The starting design is an 81-residue minibinder that lays its first and third helices against a largely helical face of Avd, a bacterial diversity-generating retroelement protein.

Target sequence: MVELSRMEVRADDVIQYGYIAVKQFPKSEKFVLATRITDTMWELAALISSAIDAQYNSDKIKLMKEADRELRKLRIMVRNSMKLGFLPFKKYEHWSKLNDELGRMIGAWMRQISNRKG

Starting binder sequence: DDDDDEEMRKELKKWGEPLAAFIKRLLKRMKRQGASPKQIAKLKKMLKKVEDLIEEGSDDEDEYFEAIQEVFDFIKELRAQ

This is the structural model for those sequences.
């Protein structure tokens, strides 16, 4: 049985919805903003997976800080997609909710790891 | 027009490549955790489909979206057991 962490599942949800969202972008924006968004989402997932697999807590925390930075970039691009009219408010709202939930998980994980092995 | 299709094909290839990399990483984890041969075979089939899309290239974004959706549906099945 393959066990996937709750955080990895949430990151998968972000990516899956992200592709649903960018599908609706104007064709011209798929070369620029949509590709930047998808690159950011995949980097975020890769950083989370690497942090989970890392041996030392200091490495886990470092990678999670990088993941948090990528998530901030994603939030900015998602908000800009809505402001530019590429993304309807309802989809922006749902995608933002998924991103916020992931952000809270990253923060909680970093605190949990720090408390465990200071 | 033909240049636009070529540009679309190049950009959509960028969606396929990270999906293929993700599937390969998931396969490694599944093998390490002792996933069933049936589960491994199913994911390998999805990987082959994505690799074929990348090699031939496609200007049809729905082919890439369907491949992405199939992988995430598979992950949901893994979680549900």
């Amino acid at each position: 049985m393959v066990e996937l962490s709750r955080m990895e599942v949430r990151a998968d949800d972000v990516i899956q919805y992200g592709y649903i969202a960018v599908k609706q972008f104007p064709k011209s924006e798929k070369f620029v903003l949509a590709t930047r968004i998808t690159d950011t989402m995949w980097e975020l997932a890769a950083l989370i997976s690497s942090a989970i697999d890392a041996q030392y807590n200091s490495d886990k925390i470092k990678l999670m800080k990088e993941a948090d930075r990528e998530l901030r970039k994603l939030r900015i691009m998602v908000r800009n997609s809505m402001k530019l009219g590429f993304l309807p408010f309802k989809k922006y709202e749902h995608w933002s909710k998924l991103n916020d939930e992931l952000g809270r998980m990253i923060g909680a994980w970093m605190r949990q790891i720090s408390n465990r092995k200071g | 027009d033909d240049d636009d299709d070529e540009e679309m094909r190049k950009e959509l290839k960028k969606w396929g490549e990270p999906l293929a990399a993700f599937i390969k990483r998931l396969l490694k984890r599944m093998k390490r955790q002792g996933a069933s041969p049936k589960q491994i075979a199913k994911l390998k089939k999805m990987l082959k489909k994505v690799e074929d899309l990348i090699e031939e290239g496609s200007d049809d974004e729905d082919e890439y979206f369907e491949a992405i959706q199939e992988v995430f549906d598979f992950i949901k099945e893994l979680r549900a057991q």

The binder's first helix runs from target Phe31 past Trp42 to the target's N-terminal loop, while its third helix covers target Gln16, Tyr19 and Lys23. Every structure described here, and every gain, loss or tie in affinity, is a computational estimate rather than a measurement. Each round alters the working design, the best one so far, and substitutions always refer to the binder.

Round 1 tests p.Phe65Ala, at a third-helix residue that rests against target Tyr19 and Lys23. Predicted affinity falls sharply. The binder no longer has a reliable modelled placement, probably because a methyl group cannot cover the surface that the ring did.

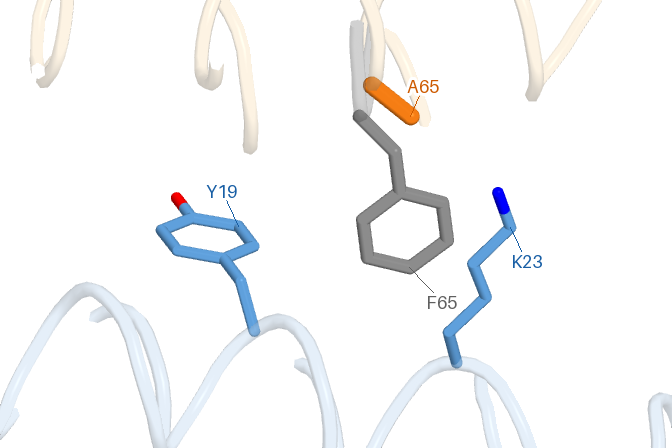
Close-up of p.Phe65Ala with target Tyr19 and Lys23, showing the old side chain in gray, the new one in orange and target residues in blue. Here and below, any dashes link polar atoms that lie close in one sampled model; the text goes by what most predictions agree on, which may be fewer bonds.

Round 2 introduces p.Asp4Phe near the start of the first helix, where the aspartate has no lasting contact with the target. The result is a predicted gain, and Phe4 enters the working design. The ring lies against target Lys27 and Phe31, apparently extending the nonpolar interface. Elsewhere, binder Gln69 and Asp73 form new hydrogen bonds to target Gln16.

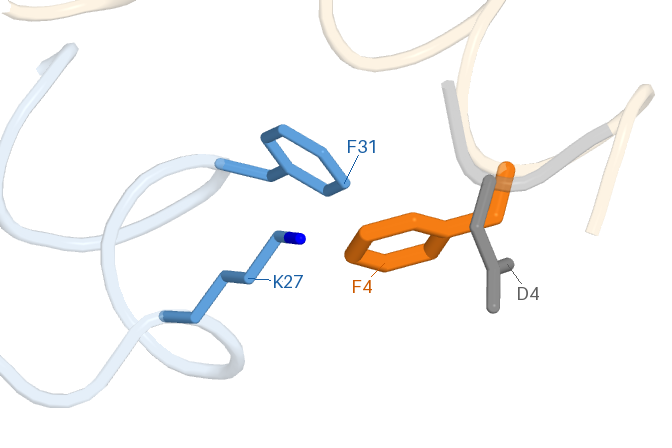
The p.Asp4Phe site with target Lys27 and Phe31.

In round 3, p.Gln69Ser shortens a residue that lies against target Gln16 and hydrogen-bonds to its side chain and backbone. The variant is predicted to bind more weakly. Serine keeps no stable contact, presumably for lack of reach, and the bond from binder Asp73 to target Gln16 also disappears.

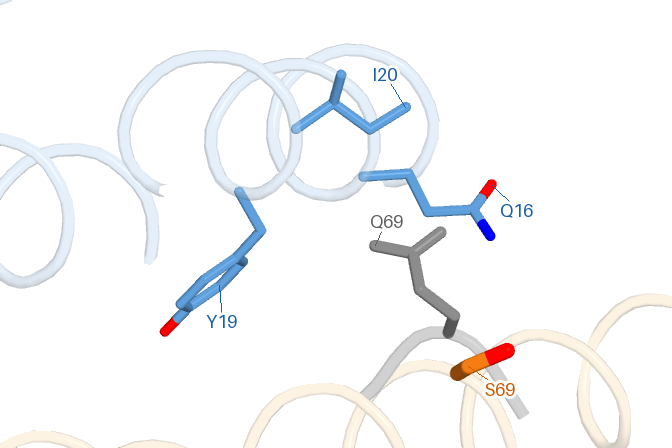
The p.Gln69Ser site with target Gln16, Tyr19 and Ile20.

Round 4 combines p.Leu19Arg + p.Lys76Glu. The leucine sits against target Trp42, and the lysine hydrogen-bonds to target Gln16. The predicted effect is strongly negative, and no dependable bound arrangement emerges. A charge in a nonpolar contact could be responsible, as could a new carboxylate near an acidic stretch of the target, but the two cannot be separated.

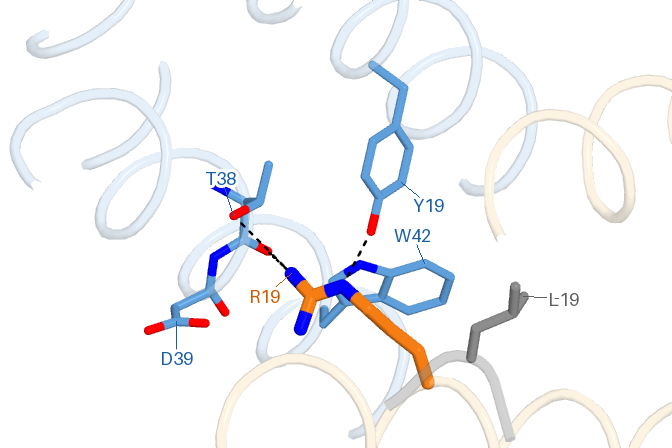
The p.Leu19Arg site with target Tyr19, Thr38, Asp39 and Trp42.

Round 5 makes p.Phe65Gln, replacing a ring that now touches target Tyr19, Ile20 and Lys23. A large predicted loss follows. As with alanine, the binder cannot be placed with confidence, suggesting that a longer, polar side chain is no substitute for the flat aromatic face.

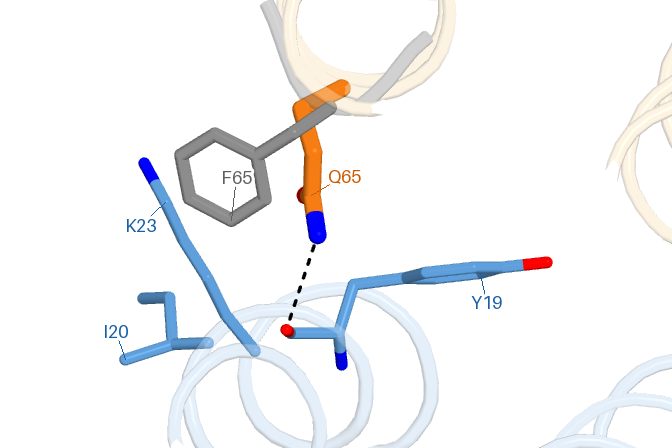
The p.Phe65Gln site with target Tyr19, Ile20 and Lys23.

Round 6 pairs p.Trp15Leu + p.Gln69Tyr. The tryptophan contacts target Tyr19 and Val22, while the glutamine bonds to target Gln16. Together they are expected to reduce affinity greatly. Leu15 meets target Thr38 instead, and Tyr69 only grazes target Tyr19 and Lys23. Lost aromatic packing and lost hydrogen bonds may both contribute.

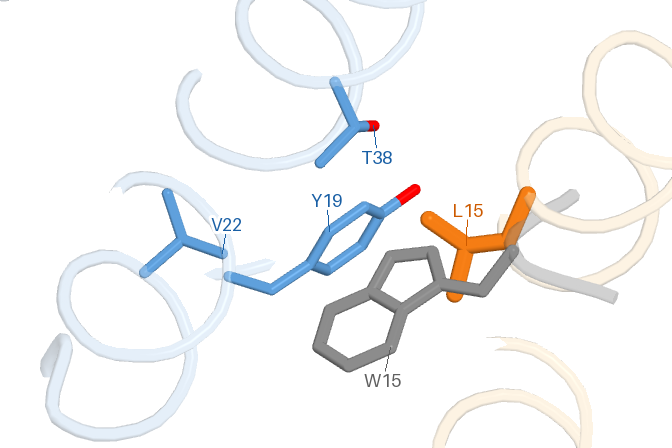
The p.Trp15Leu site with target Tyr19, Val22 and Thr38.

In round 7, p.Phe22Met + p.Ile68Met replaces residues lying against target Trp42 and Tyr19, respectively. Predicted affinity falls. Both methionines keep those partners, and Met68 also reaches target Trp42. Flexible chains may fit less snugly than the originals, although neither substitution can be blamed individually.

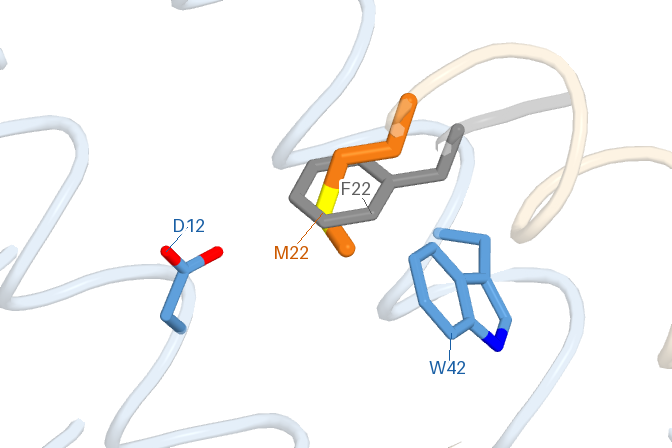
The p.Phe22Met site with target Asp12 and Trp42.

Round 8 applies p.Arg79Glu near the end of the third helix. The arginine forms a salt bridge with target Asp12, bonds to the backbone of target Glu8 and touches target Val9. The predicted effect is negative. Glutamate still touches the valine but brings its charge close to target Asp12, likely turning attraction into repulsion.

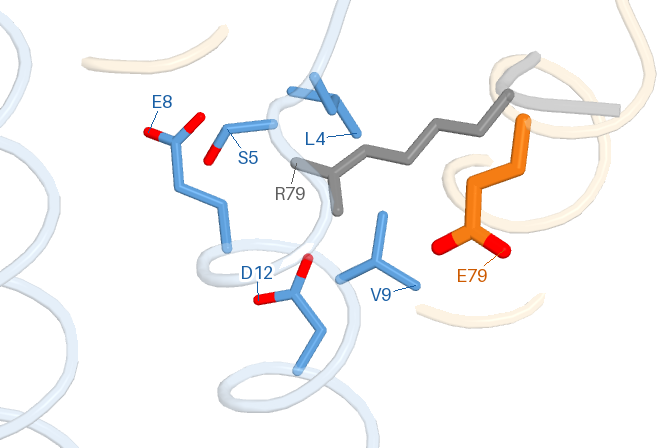
The p.Arg79Glu site with target Leu4, Ser5, Glu8, Val9 and Asp12.

Round 9 tries p.Ile68Leu, exchanging the isoleucine beside target Tyr19 for its isomer. This design is predicted to bind more weakly. Leucine contacts target Tyr19 and Trp42, but binder Gln69 loses its hydrogen bonds to target Gln16. The different branching may shift the neighboring residue out of position.

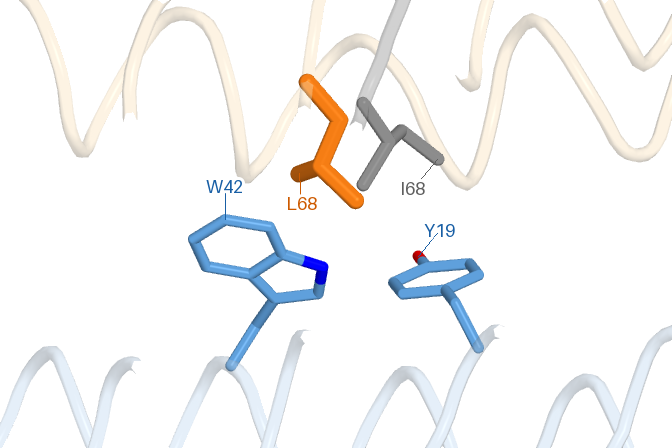
The p.Ile68Leu site with target Tyr19 and Trp42.

Round 10 trims the same isoleucine, against target Tyr19, with p.Ile68Val. The outcome is a predicted loss. Valine retains that contact, yet binder Asp73 no longer bonds to target Gln16, and binder Gln69 loses its bond to that residue's backbone. Taken with leucine, this suggests that both size and branching matter here.

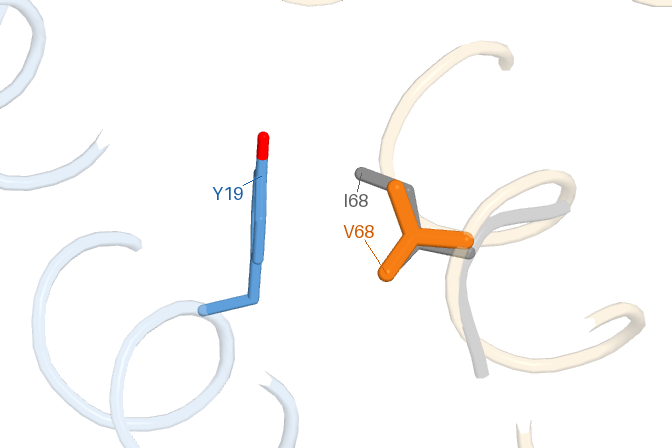
The p.Ile68Val site with target Tyr19.

Round 11 brings p.Leu26Tyr, at a first-helix position without a persistent target contact. Predicted affinity rises, and Tyr26 joins Phe4 in the working design. The tyrosine has no persistent contact at this stage either, so the contacts leave the gain unexplained.

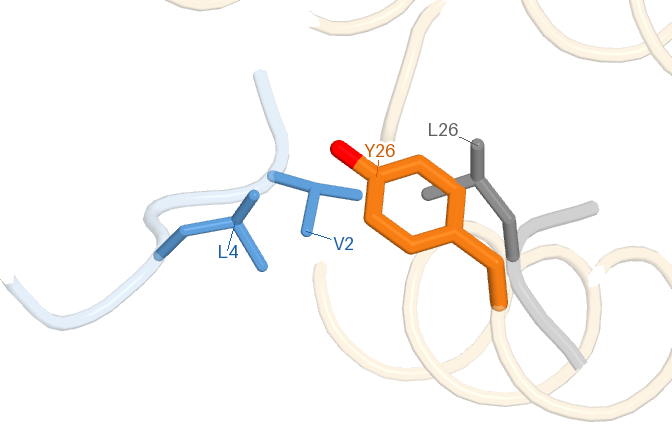
The p.Leu26Tyr site with target Val2 and Leu4.

Round 12 tests p.Met8Glu + p.Phe65Gln. The methionine lies against target Phe31, and the phenylalanine covers target Tyr19, Ile20 and Lys23. The pair is predicted to bind far more weakly. Glu8 of the binder keeps its contact and adds a salt bridge to target Lys27, whereas Gln65 offers only a hydrogen bond to the backbone of target Tyr19. Round 5 suggests that the glutamine alone could account for the loss.

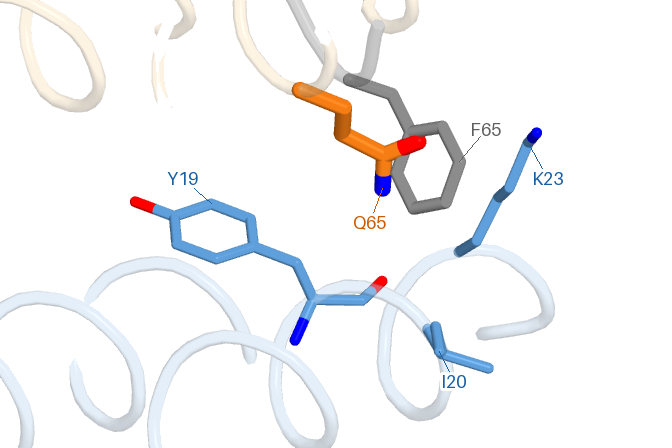
The p.Phe65Gln site with target Tyr19, Ile20 and Lys23.

Round 13 combines p.Glu11His + p.Phe65Tyr. The glutamate touches target Phe31 and hydrogen-bonds to target Thr35, while the phenylalanine spans target Tyr19, Ile20 and Lys23. Predicted affinity is essentially unchanged, and the working design stays as it is. His11 preserves the glutamate's contacts and also engages target Lys30, including its backbone. Tyr65 still covers target Tyr19 and Lys23. A similar ring seems tolerated, though the two effects might offset each other.

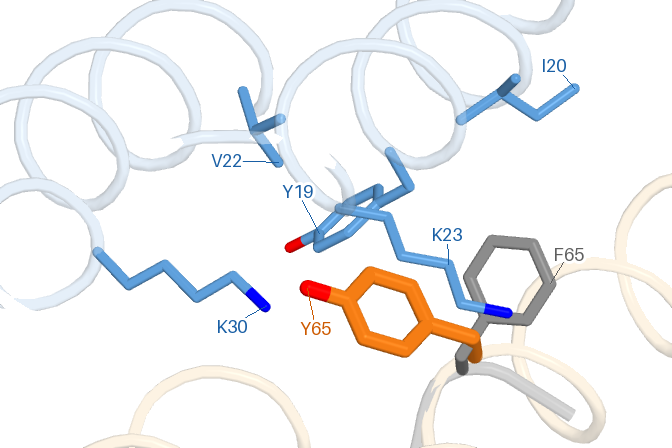
The p.Phe65Tyr site with target Tyr19, Ile20, Val22, Lys23 and Lys30.

In round 14, p.Met8Lys + p.Pro18Gly changes first-helix residues resting on target Phe31 and Trp42, respectively. The pair is expected to enhance affinity, and both substitutions are carried forward. Lys8 maintains the contact with target Phe31, while Gly18 hardly reaches the tryptophan. Binder Lys14 gains a salt bridge to target Asp39, and binder Glu11 settles against target Thr35. Removing a mid-helix proline may let the helix seat better, but neither change is tested alone.

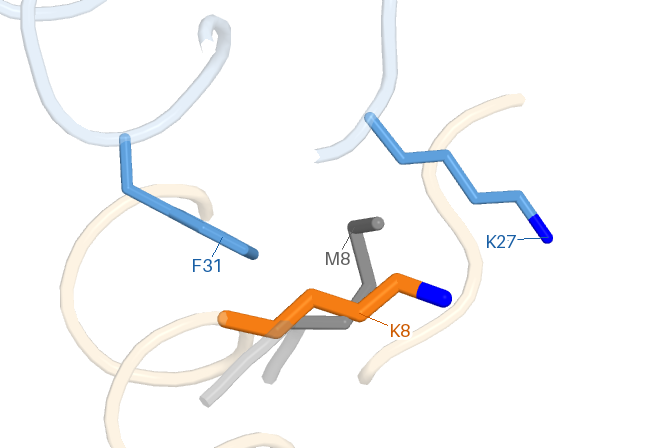
The p.Met8Lys site with target Lys27 and Phe31.

Round 15 makes p.Phe4Tyr + p.Phe65Glu. The first ring touches target Phe31, and the second touches target Tyr19, Ile20 and Lys23. Predicted affinity falls steeply. Tyr4 contacts target Lys27 and Phe31. Glu65 still touches target Tyr19 and forms a salt bridge with target Lys23, while binder Asp62 loses its own bridge to that lysine. Given the earlier rounds, the missing ring at position 65 is the likelier cause.

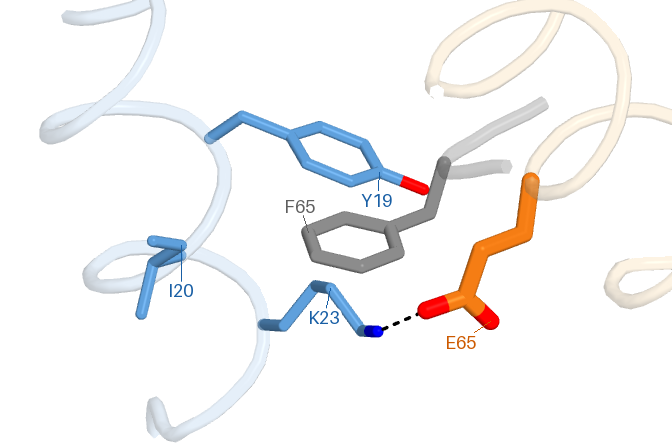
The p.Phe65Glu site with target Tyr19, Ile20 and Lys23.

Round 16 tries p.Phe65His on that same patch of target Tyr19, Ile20 and Lys23. It gives a predicted loss. Histidine lies against the tyrosine and lysine and bonds to the tyrosine's backbone, but it misses the isoleucine, and the bridge from binder Lys14 to target Asp39 disappears. A smaller, more polar ring appears to be only a partial replacement.

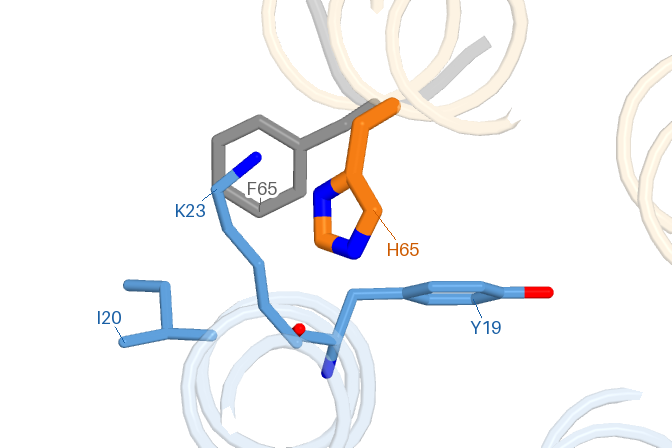
The p.Phe65His site with target Tyr19, Ile20 and Lys23.

The best design overall is that of round 14, carrying p.Asp4Phe + p.Met8Lys + p.Pro18Gly + p.Leu26Tyr. It is predicted to bind far more tightly than the starting design, with a confidently modelled interface in which Tyr26 now touches target Leu4.

Final binder sequence: DDDFDEEKRKELKKWGEGLAAFIKRYLKRMKRQGASPKQIAKLKKMLKKVEDLIEEGSDDEDEYFEAIQEVFDFIKELRAQ

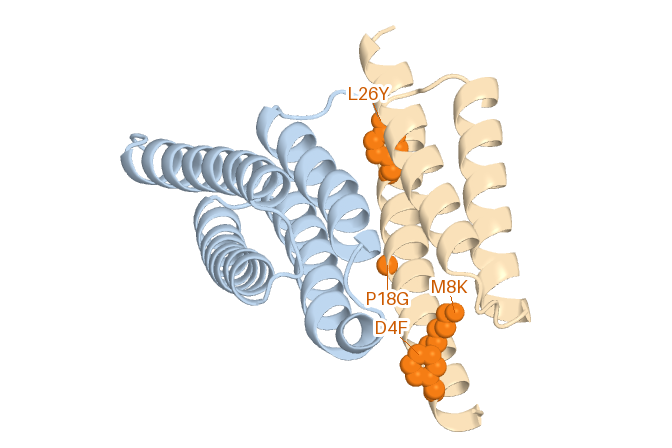
The whole final complex, with the target in pale blue, the binder in pale orange and side chains that differ from the start as orange spheres.

For this target, the predictions favor a large, mostly nonpolar ring at binder position 65, over target Tyr19 and Lys23, with phenylalanine the best supported. They also favor isoleucine at 68, a glutamine at 69 that can reach target Gln16, and arginine at 79 near target Asp12. On the first helix, they favor phenylalanine at 4 beside target Phe31, tyrosine at 26, and Lys8 together with Gly18. Binder Trp15, Leu19, Phe22 and Lys76 seem worth keeping, although each is changed only in combination, and Phe72, which spans target Asp12 to Trp42, remains untested. The predictions argue against small or strongly polar residues at 65, reshaping position 68, shortening 69 and placing an acid at 79. In these models, a new hydrogen bond or salt bridge does not make up for losing the ring over target Tyr19.